The target is the immunity protein Imm1: MTFRSKETLDAWIEEFQQFGYPLVVKVIPQDGSLGRDTGLVGITMMNAQTVTYIEPDVPGGNTWRITFESRDTDLRLGAGGALALSTELAMVSALCAFLETKSHAFVGEDPADADELRPD

Our starting minibinder is: SEEEERRATAEQAGQFIEDRERLTRKRAEELEAAGDDGEARRRIRAYYTPHIEPYGLMIENLIAFLQ

Backbone model:
Amino acid sequence: MTFRSKETLDAWIEEFQQFGYPLVVKVIPQDGSLGRDTGLVGITMMNAQTVTYIEPDVPGGNTWRITFESRDTDLRLGAGGALALSTELAMVSALCAFLETKSHAFVGEDPADADELRPD
Amino acid sequence: SEEEERRATAEQAGQFIEDRERLTRKRAEELEAAGDDGEARRRIRAYYTPHIEPYGLMIENLIAFLQ
């Protein structure tokens, strides 16, 4: 069971980006009142227009899961768009696996919850 | 347009080829430095290989689309 700060997640994302993937990724802060992690990993999908993010399957767990939220309208792509989407999905899969590897190696941190209630 | 789509696809394939070569070189350099240390070599391969193999597949698919 480990706590992962936003700073830790930011560092992992920076390391992942050094592999060269042209995937748009950011850590999205979360309400710390619910658990051990202070963020989730948001992905800007260029070919799906679907809210997509990666978070632990359970708080503080080492297994990460990708969520593609429901859409209001159909997604319609030509052959090239589908190819571009498949490329993005391969990169999202690599990111999810990378986060799991980092989580398995990570020694926990003290919770950073004090910052949520302070000015600045 | 179809021509713009093909150009973007070719540019992406080129970028992925460069990244795959860079990662392959980094892995080779670290393996050379590790010498006969079996555990270090296993860690180096486990670190880089999962990010080299996807580039190969993506490159293949992009090139196939251009033909």

Every structure here, and every verdict on binding, comes from computation rather than measurement.

## Variant 1: L23F and L62I

We begin with L23F and L62I. In the parent, our best design so far, L23 on helix 1 rests against target F19, and L62 on helix 2 against target L83. With these substitutions in place, the target is predicted to be engaged far worse. No reliable binding pose emerges. Both sites stay hydrophobic, so shape may matter at one or both.

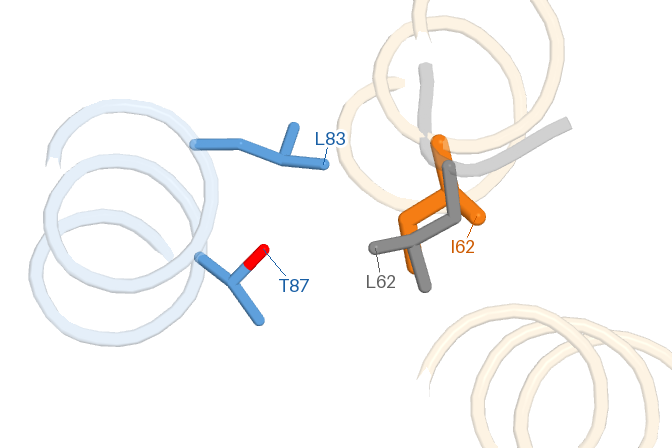
L62I beside target L83 and T87, with the old side chain gray, the new one orange and target residues blue. In every panel, a dashed line is a polar contact in that particular model; only those that persist from model to model count as bonds in the text.

## Variant 2: F16L and Y55S

Binder F16 lies against target P22 and T87, while binder Y55 leans on target Y21 and hydrogen-bonds to the backbone of target F19, G20 and Y21. Relative to the parent, F16L with Y55S is expected to bind far worse. The model cannot place it with confidence. Serine keeps a hydroxyl, but is probably too short to reach that backbone.

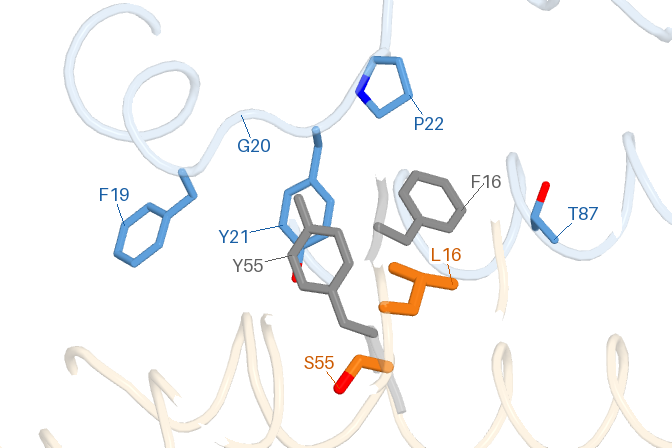
Y55S and F16L with target F19, G20, Y21, P22 and T87.

## Variant 3: E5A and N61D

Now take E5A and N61D, where binder E5 touches target G80 and binder N61 grazes target L83. This variant is computed to bind much less strongly than the parent. Its contacts are uncertain, though a new charge beside a leucine could be costly.

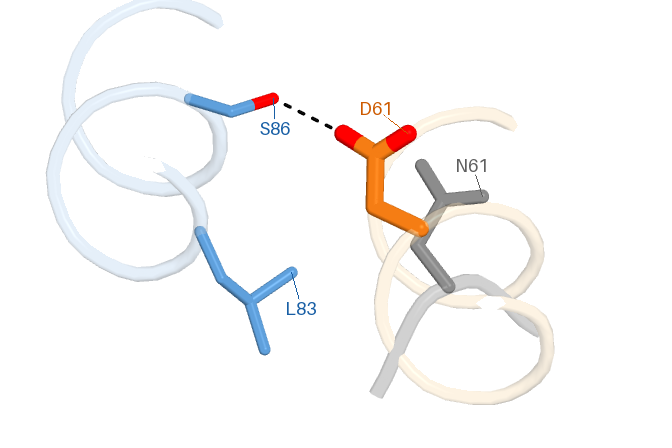
N61D near target L83 and S86.

## Variant 4: F16T and L62D

F16T replaces the ring on target P22 and T87, and L62D replaces the leucine on target L83. The pair is a large predicted loss for binding. We get no dependable structure, but both substitutions remove hydrophobic surface, and aspartate is expensive to bury.

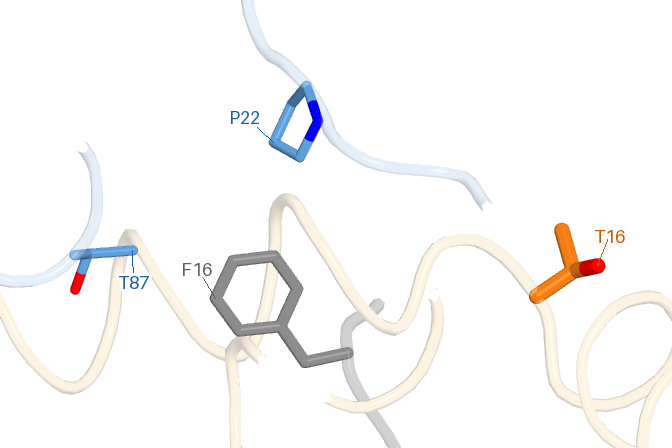
F16T by target P22 and T87, with the variant laid onto the parent's pose.

## Variant 5: E5V and M58W

Binder E5 meets target G80, and binder M58 stretches across target T87, A90 and M91. With E5V and M58W in place, modelled engagement is far poorer than the parent's. No clear pose results. Perhaps a rigid tryptophan cannot fit where flexible methionine does, although we cannot rule out E5V.

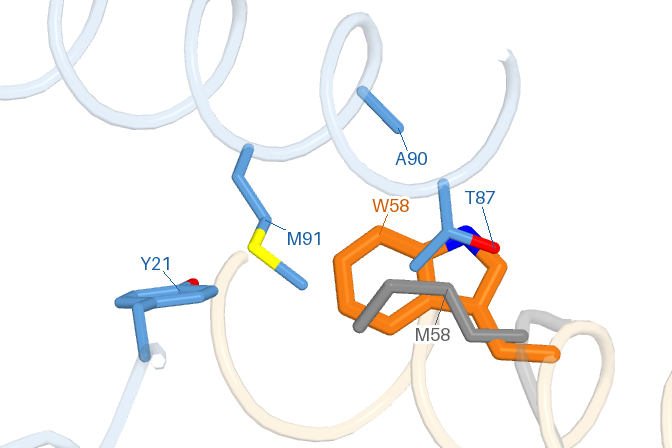
M58W among target Y21, T87, A90 and M91.

## Variant 6: Q12S and Y48E

Binder Q12 only brushes target P22 and T87, and binder Y48 does the same to target F19. Relative to the parent, Q12S with Y48E is predicted to bind far worse. The variant has no trustworthy pose, and such light contacts do not explain so large a drop.

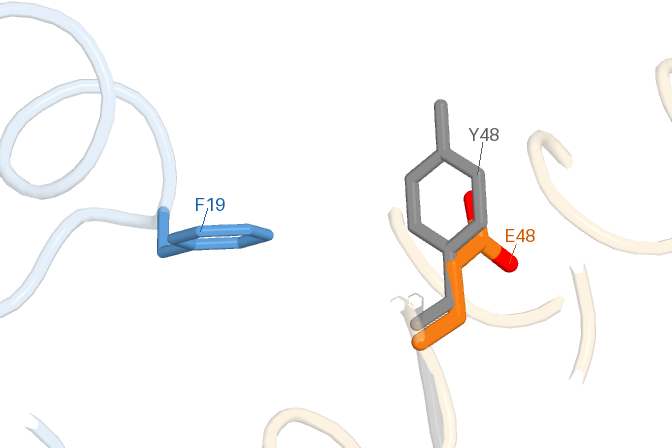
Y48E near target F19, with the variant laid onto the parent's pose.

## Variant 7: R22M and F65I

Next come R22M and F65I. The arginine hydrogen-bonds to the backbone of target Q18 and F19, and the phenylalanine covers target A79, G80 and L83. The variant is expected to bind much more weakly than the parent. Its placement is unresolved, but methionine cannot donate those hydrogen bonds, and isoleucine may cover a shallow patch less well than a ring.

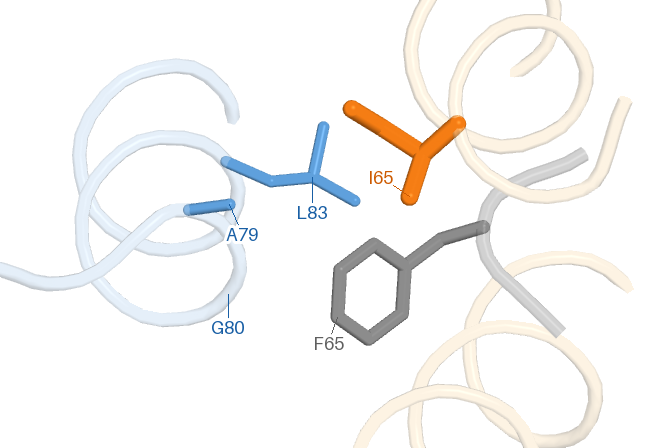
F65I against target A79, G80 and L83.

## Variant 8: E5H and F16I

E5H changes the residue on target G80, and F16I the one on target P22 and T87. Together they are a large computed loss for binding. The model settles on no convincing arrangement. Aromatic rings pack well on proline, so the missing ring is one plausible cause.

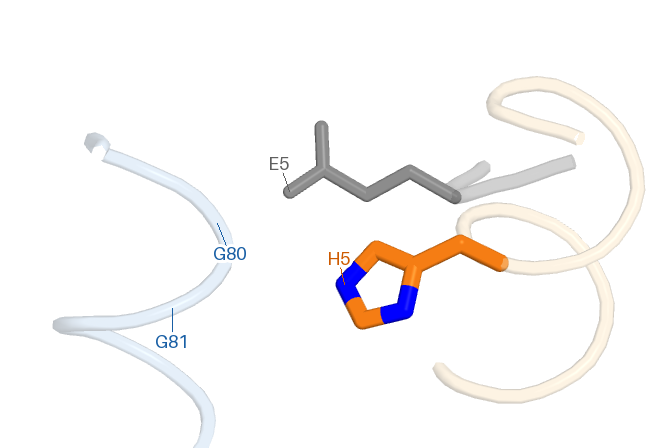
E5H beside target G80 and G81.

## Variant 9: D19H and F65K

Binder D19 skims target F19 and G20, while binder F65 sits on target A79, G80 and L83. With D19H and F65K in place, the target is predicted to be held far less well than by the parent. We have no reliable new contacts to inspect, but charged lysine seems a poor match for that nonpolar patch.

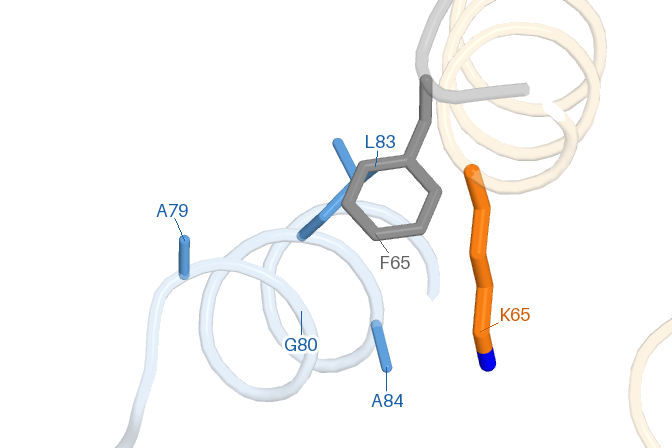
F65K with target A79, G80, L83 and A84.

## Variant 10: Q12L and R22H

Binder Q12 lies at the edge of target P22 and T87, and binder R22 bonds to the backbone of target Q18 and F19. Compared with the parent, Q12L with R22H is modelled to bind far worse. The pose is uncertain. Histidine can donate a hydrogen bond, but may lack arginine's reach.

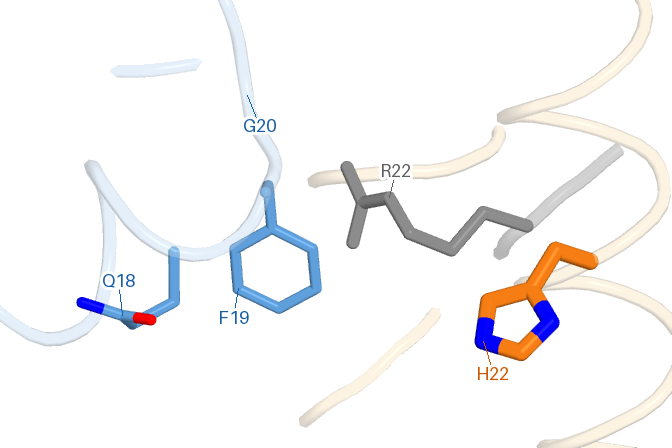
R22H near target Q18, F19 and G20.

## Variant 11: I52L and M58A

Consider I52L and M58A. The isoleucine has no steady contact with the target, whereas the methionine spans target T87, A90 and M91. Predicted binding is much weaker than the parent's. No credible complex appears, possibly because alanine leaves that stretch of target helix uncovered.

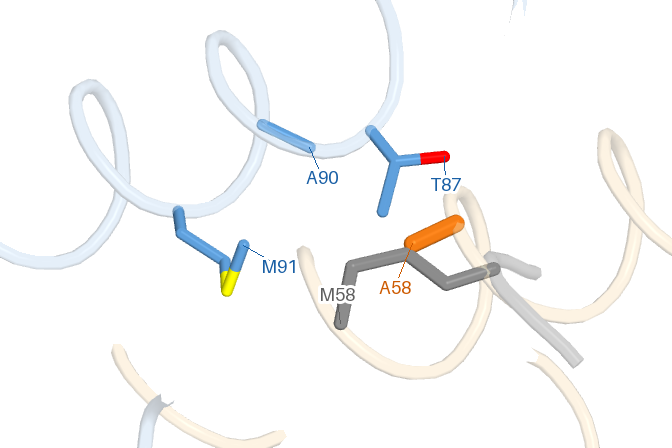
M58A opposite target T87, A90 and M91.

## Variant 12: D19W and Y55V

D19W replaces the aspartate grazing target F19 and G20, and Y55V replaces the tyrosine bonded to the target backbone from F19 to Y21. The combination is a large predicted loss for binding. Its pose cannot be trusted. Valine's side chain makes no hydrogen bonds, and tryptophan may crowd the same loop. Our parent is still the starting design.

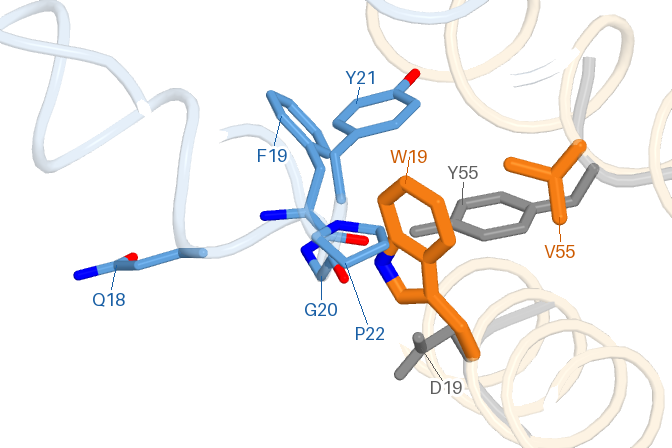
D19W and Y55V by target Q18 through P22, with the variant laid onto the parent's pose.

## Variant 13: D19N and E39R

Binder D19, as we have seen, lightly touches target F19 and G20, while binder E39 on helix 2 makes no lasting contact. With D19N and E39R in place, the target is predicted to be engaged far better than by the parent.

The new N19 hydrogen-bonds to the backbone of target G20, although binder R22 loses its bond to the backbone of target F19. Asparagine is about the size of aspartate, but it is neutral and can donate a hydrogen bond, which probably suits this exposed backbone. Binder R39 has no steady contact either, yet we cannot separate its effect. Both substitutions go forward in the new parent.

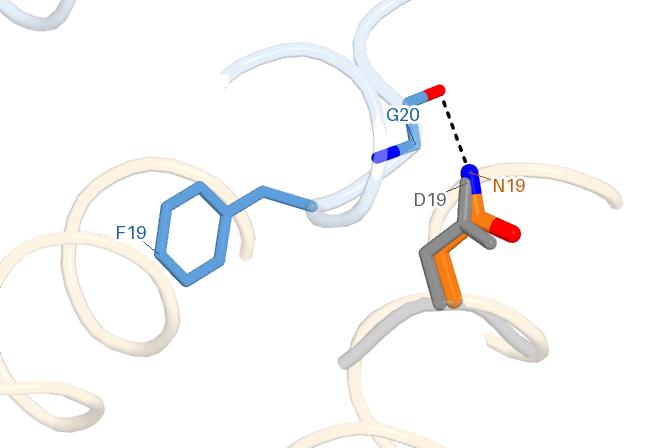
D19N beside target F19 and G20.

## Variant 14: Y47K and M58L

Binder Y47 hydrogen-bonds to target E15 and rests on target F19. In this parent, M58 reaches target Y21 as well as T87, A90 and M91. Relative to the parent, Y47K with M58L is expected to bind far worse.

Of those partners, the lysine merely grazes F19, with no salt bridge to E15, and the leucine keeps only T87. Thinner packing at both sites likely contributes, and we keep the parent.

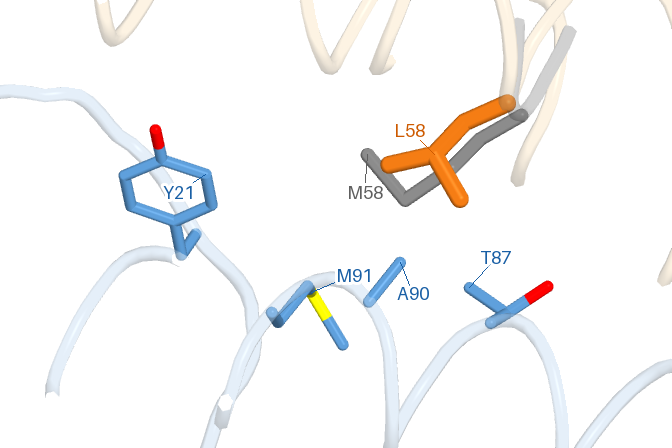
M58L with target Y21, T87, A90 and M91.

## Variant 15: F16Y and Y47Q

F16Y adds a hydroxyl to the ring on target P22 and T87, and Y47Q replaces the tyrosine that meets target E15 and F19. This variant is computed to bind much less strongly than the parent.

Binder Y16 keeps the old ring's contacts, but Q47 loses the bond to target E15 and hardly reaches target F19. Elsewhere, binder R22 lets go of the backbone of target Q18, while binder L62 picks up target T87. The contacts point toward Y47Q, without proving it responsible.

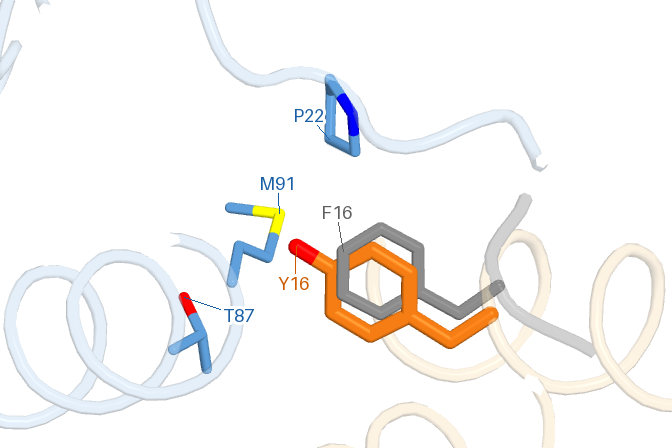
F16Y against target P22, T87 and M91.

## Variant 16: N19Q and M58L

N19Q lengthens the amide bonded to the backbone of target G20, and M58L changes the residue spanning target Y21, T87, A90 and M91. The pair is a large modelled loss for binding.

Glutamine trades that bond for packing against target F19, and leucine again holds only target T87. Binder Y55 loses its bonds to the backbone of target F19 and G20, and binder F16 shifts from target P22 to M91. Binder R22 regains the target F19 backbone and binder Y47 meets target F98, but these gains apparently cannot offset the losses. The parent stays.

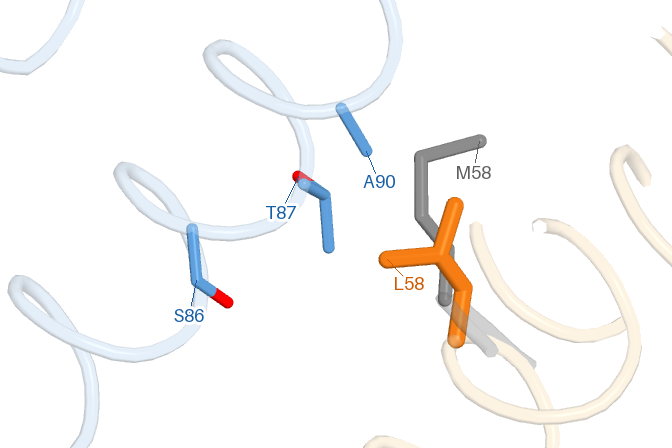
M58L near target S86, T87 and A90, with the parent laid onto the variant's pose.

## Variant 17: P54N and L57R

On helix 2, binder P54 just brushes target Y21, and binder L57 has no consistent contact. With P54N and L57R in place, the target is predicted to be engaged better than by the parent.

Binder N54 now hydrogen-bonds to target Y21 and the backbone of target A90, bridging loop and helix, while binder H51 stops packing against target F16. That bridge may explain the gain, and removing a proline may also steady the helix. Binder R57 makes no steady contact, though it could help indirectly. We keep both substitutions.

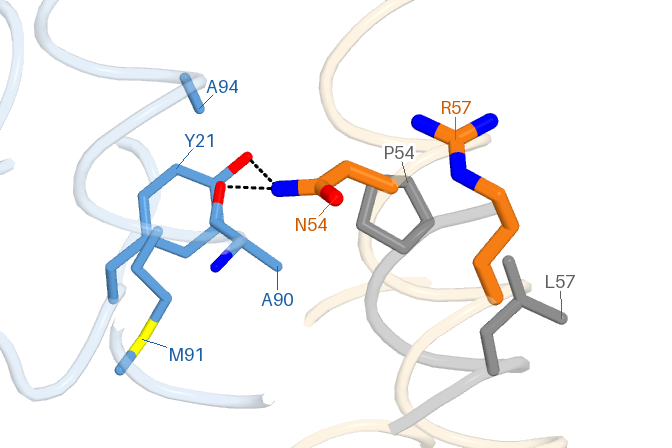
P54N and L57R with target Y21, A90, M91 and A94.

## What Imm1 asks of a binder

The best design carries D19N, E39R, P54N and L57R, and is predicted to bind far better than the start: SEEEERRATAEQAGQFIENRERLTRKRAEELEAAGDDGRARRRIRAYYTPHIENYGRMIENLIAFLQ

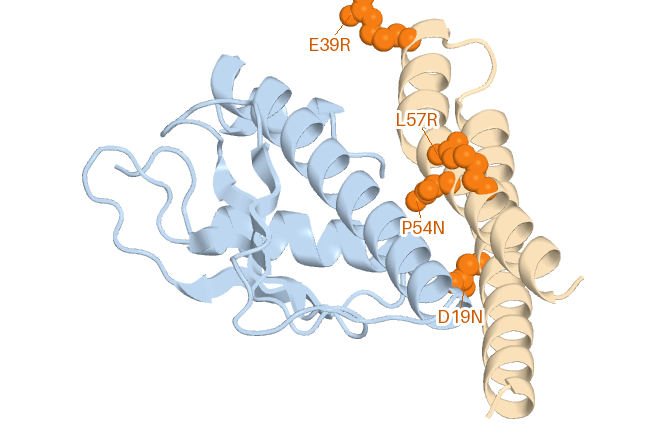
The final complex, with the target pale blue, the binder pale orange and side chains that differ from the start as orange spheres.

So what do the predictions favor? Along target Q18 to Y21, they favor hydrogen-bonding side chains of suitable length: the binder's N19, R22 and Y55 for the backbone, and its H51 and N54 for target Y21. Nearby, they favor a tyrosine at binder position 47, which bonds to target E15 and joins binder L23 and H51 around target F19.

Along the target helix from A79 to M91, they favor closely fitted hydrophobic residues. The binder supplies methionine at 58, leucine at 62 and phenylalanine at 65, plus phenylalanine at 16 across target P22 and T87.

Because substitutions came in pairs, each lesson about a single position is an inference. Still, the predictions argue against removing the binder's interface rings, adding charge at 62 or 65, reshaping M58, replacing R22 or putting anything larger than asparagine at 19. They favor keeping that core and adding small, neutral hydrogen-bonding side chains where the binder only just reaches the target's loop.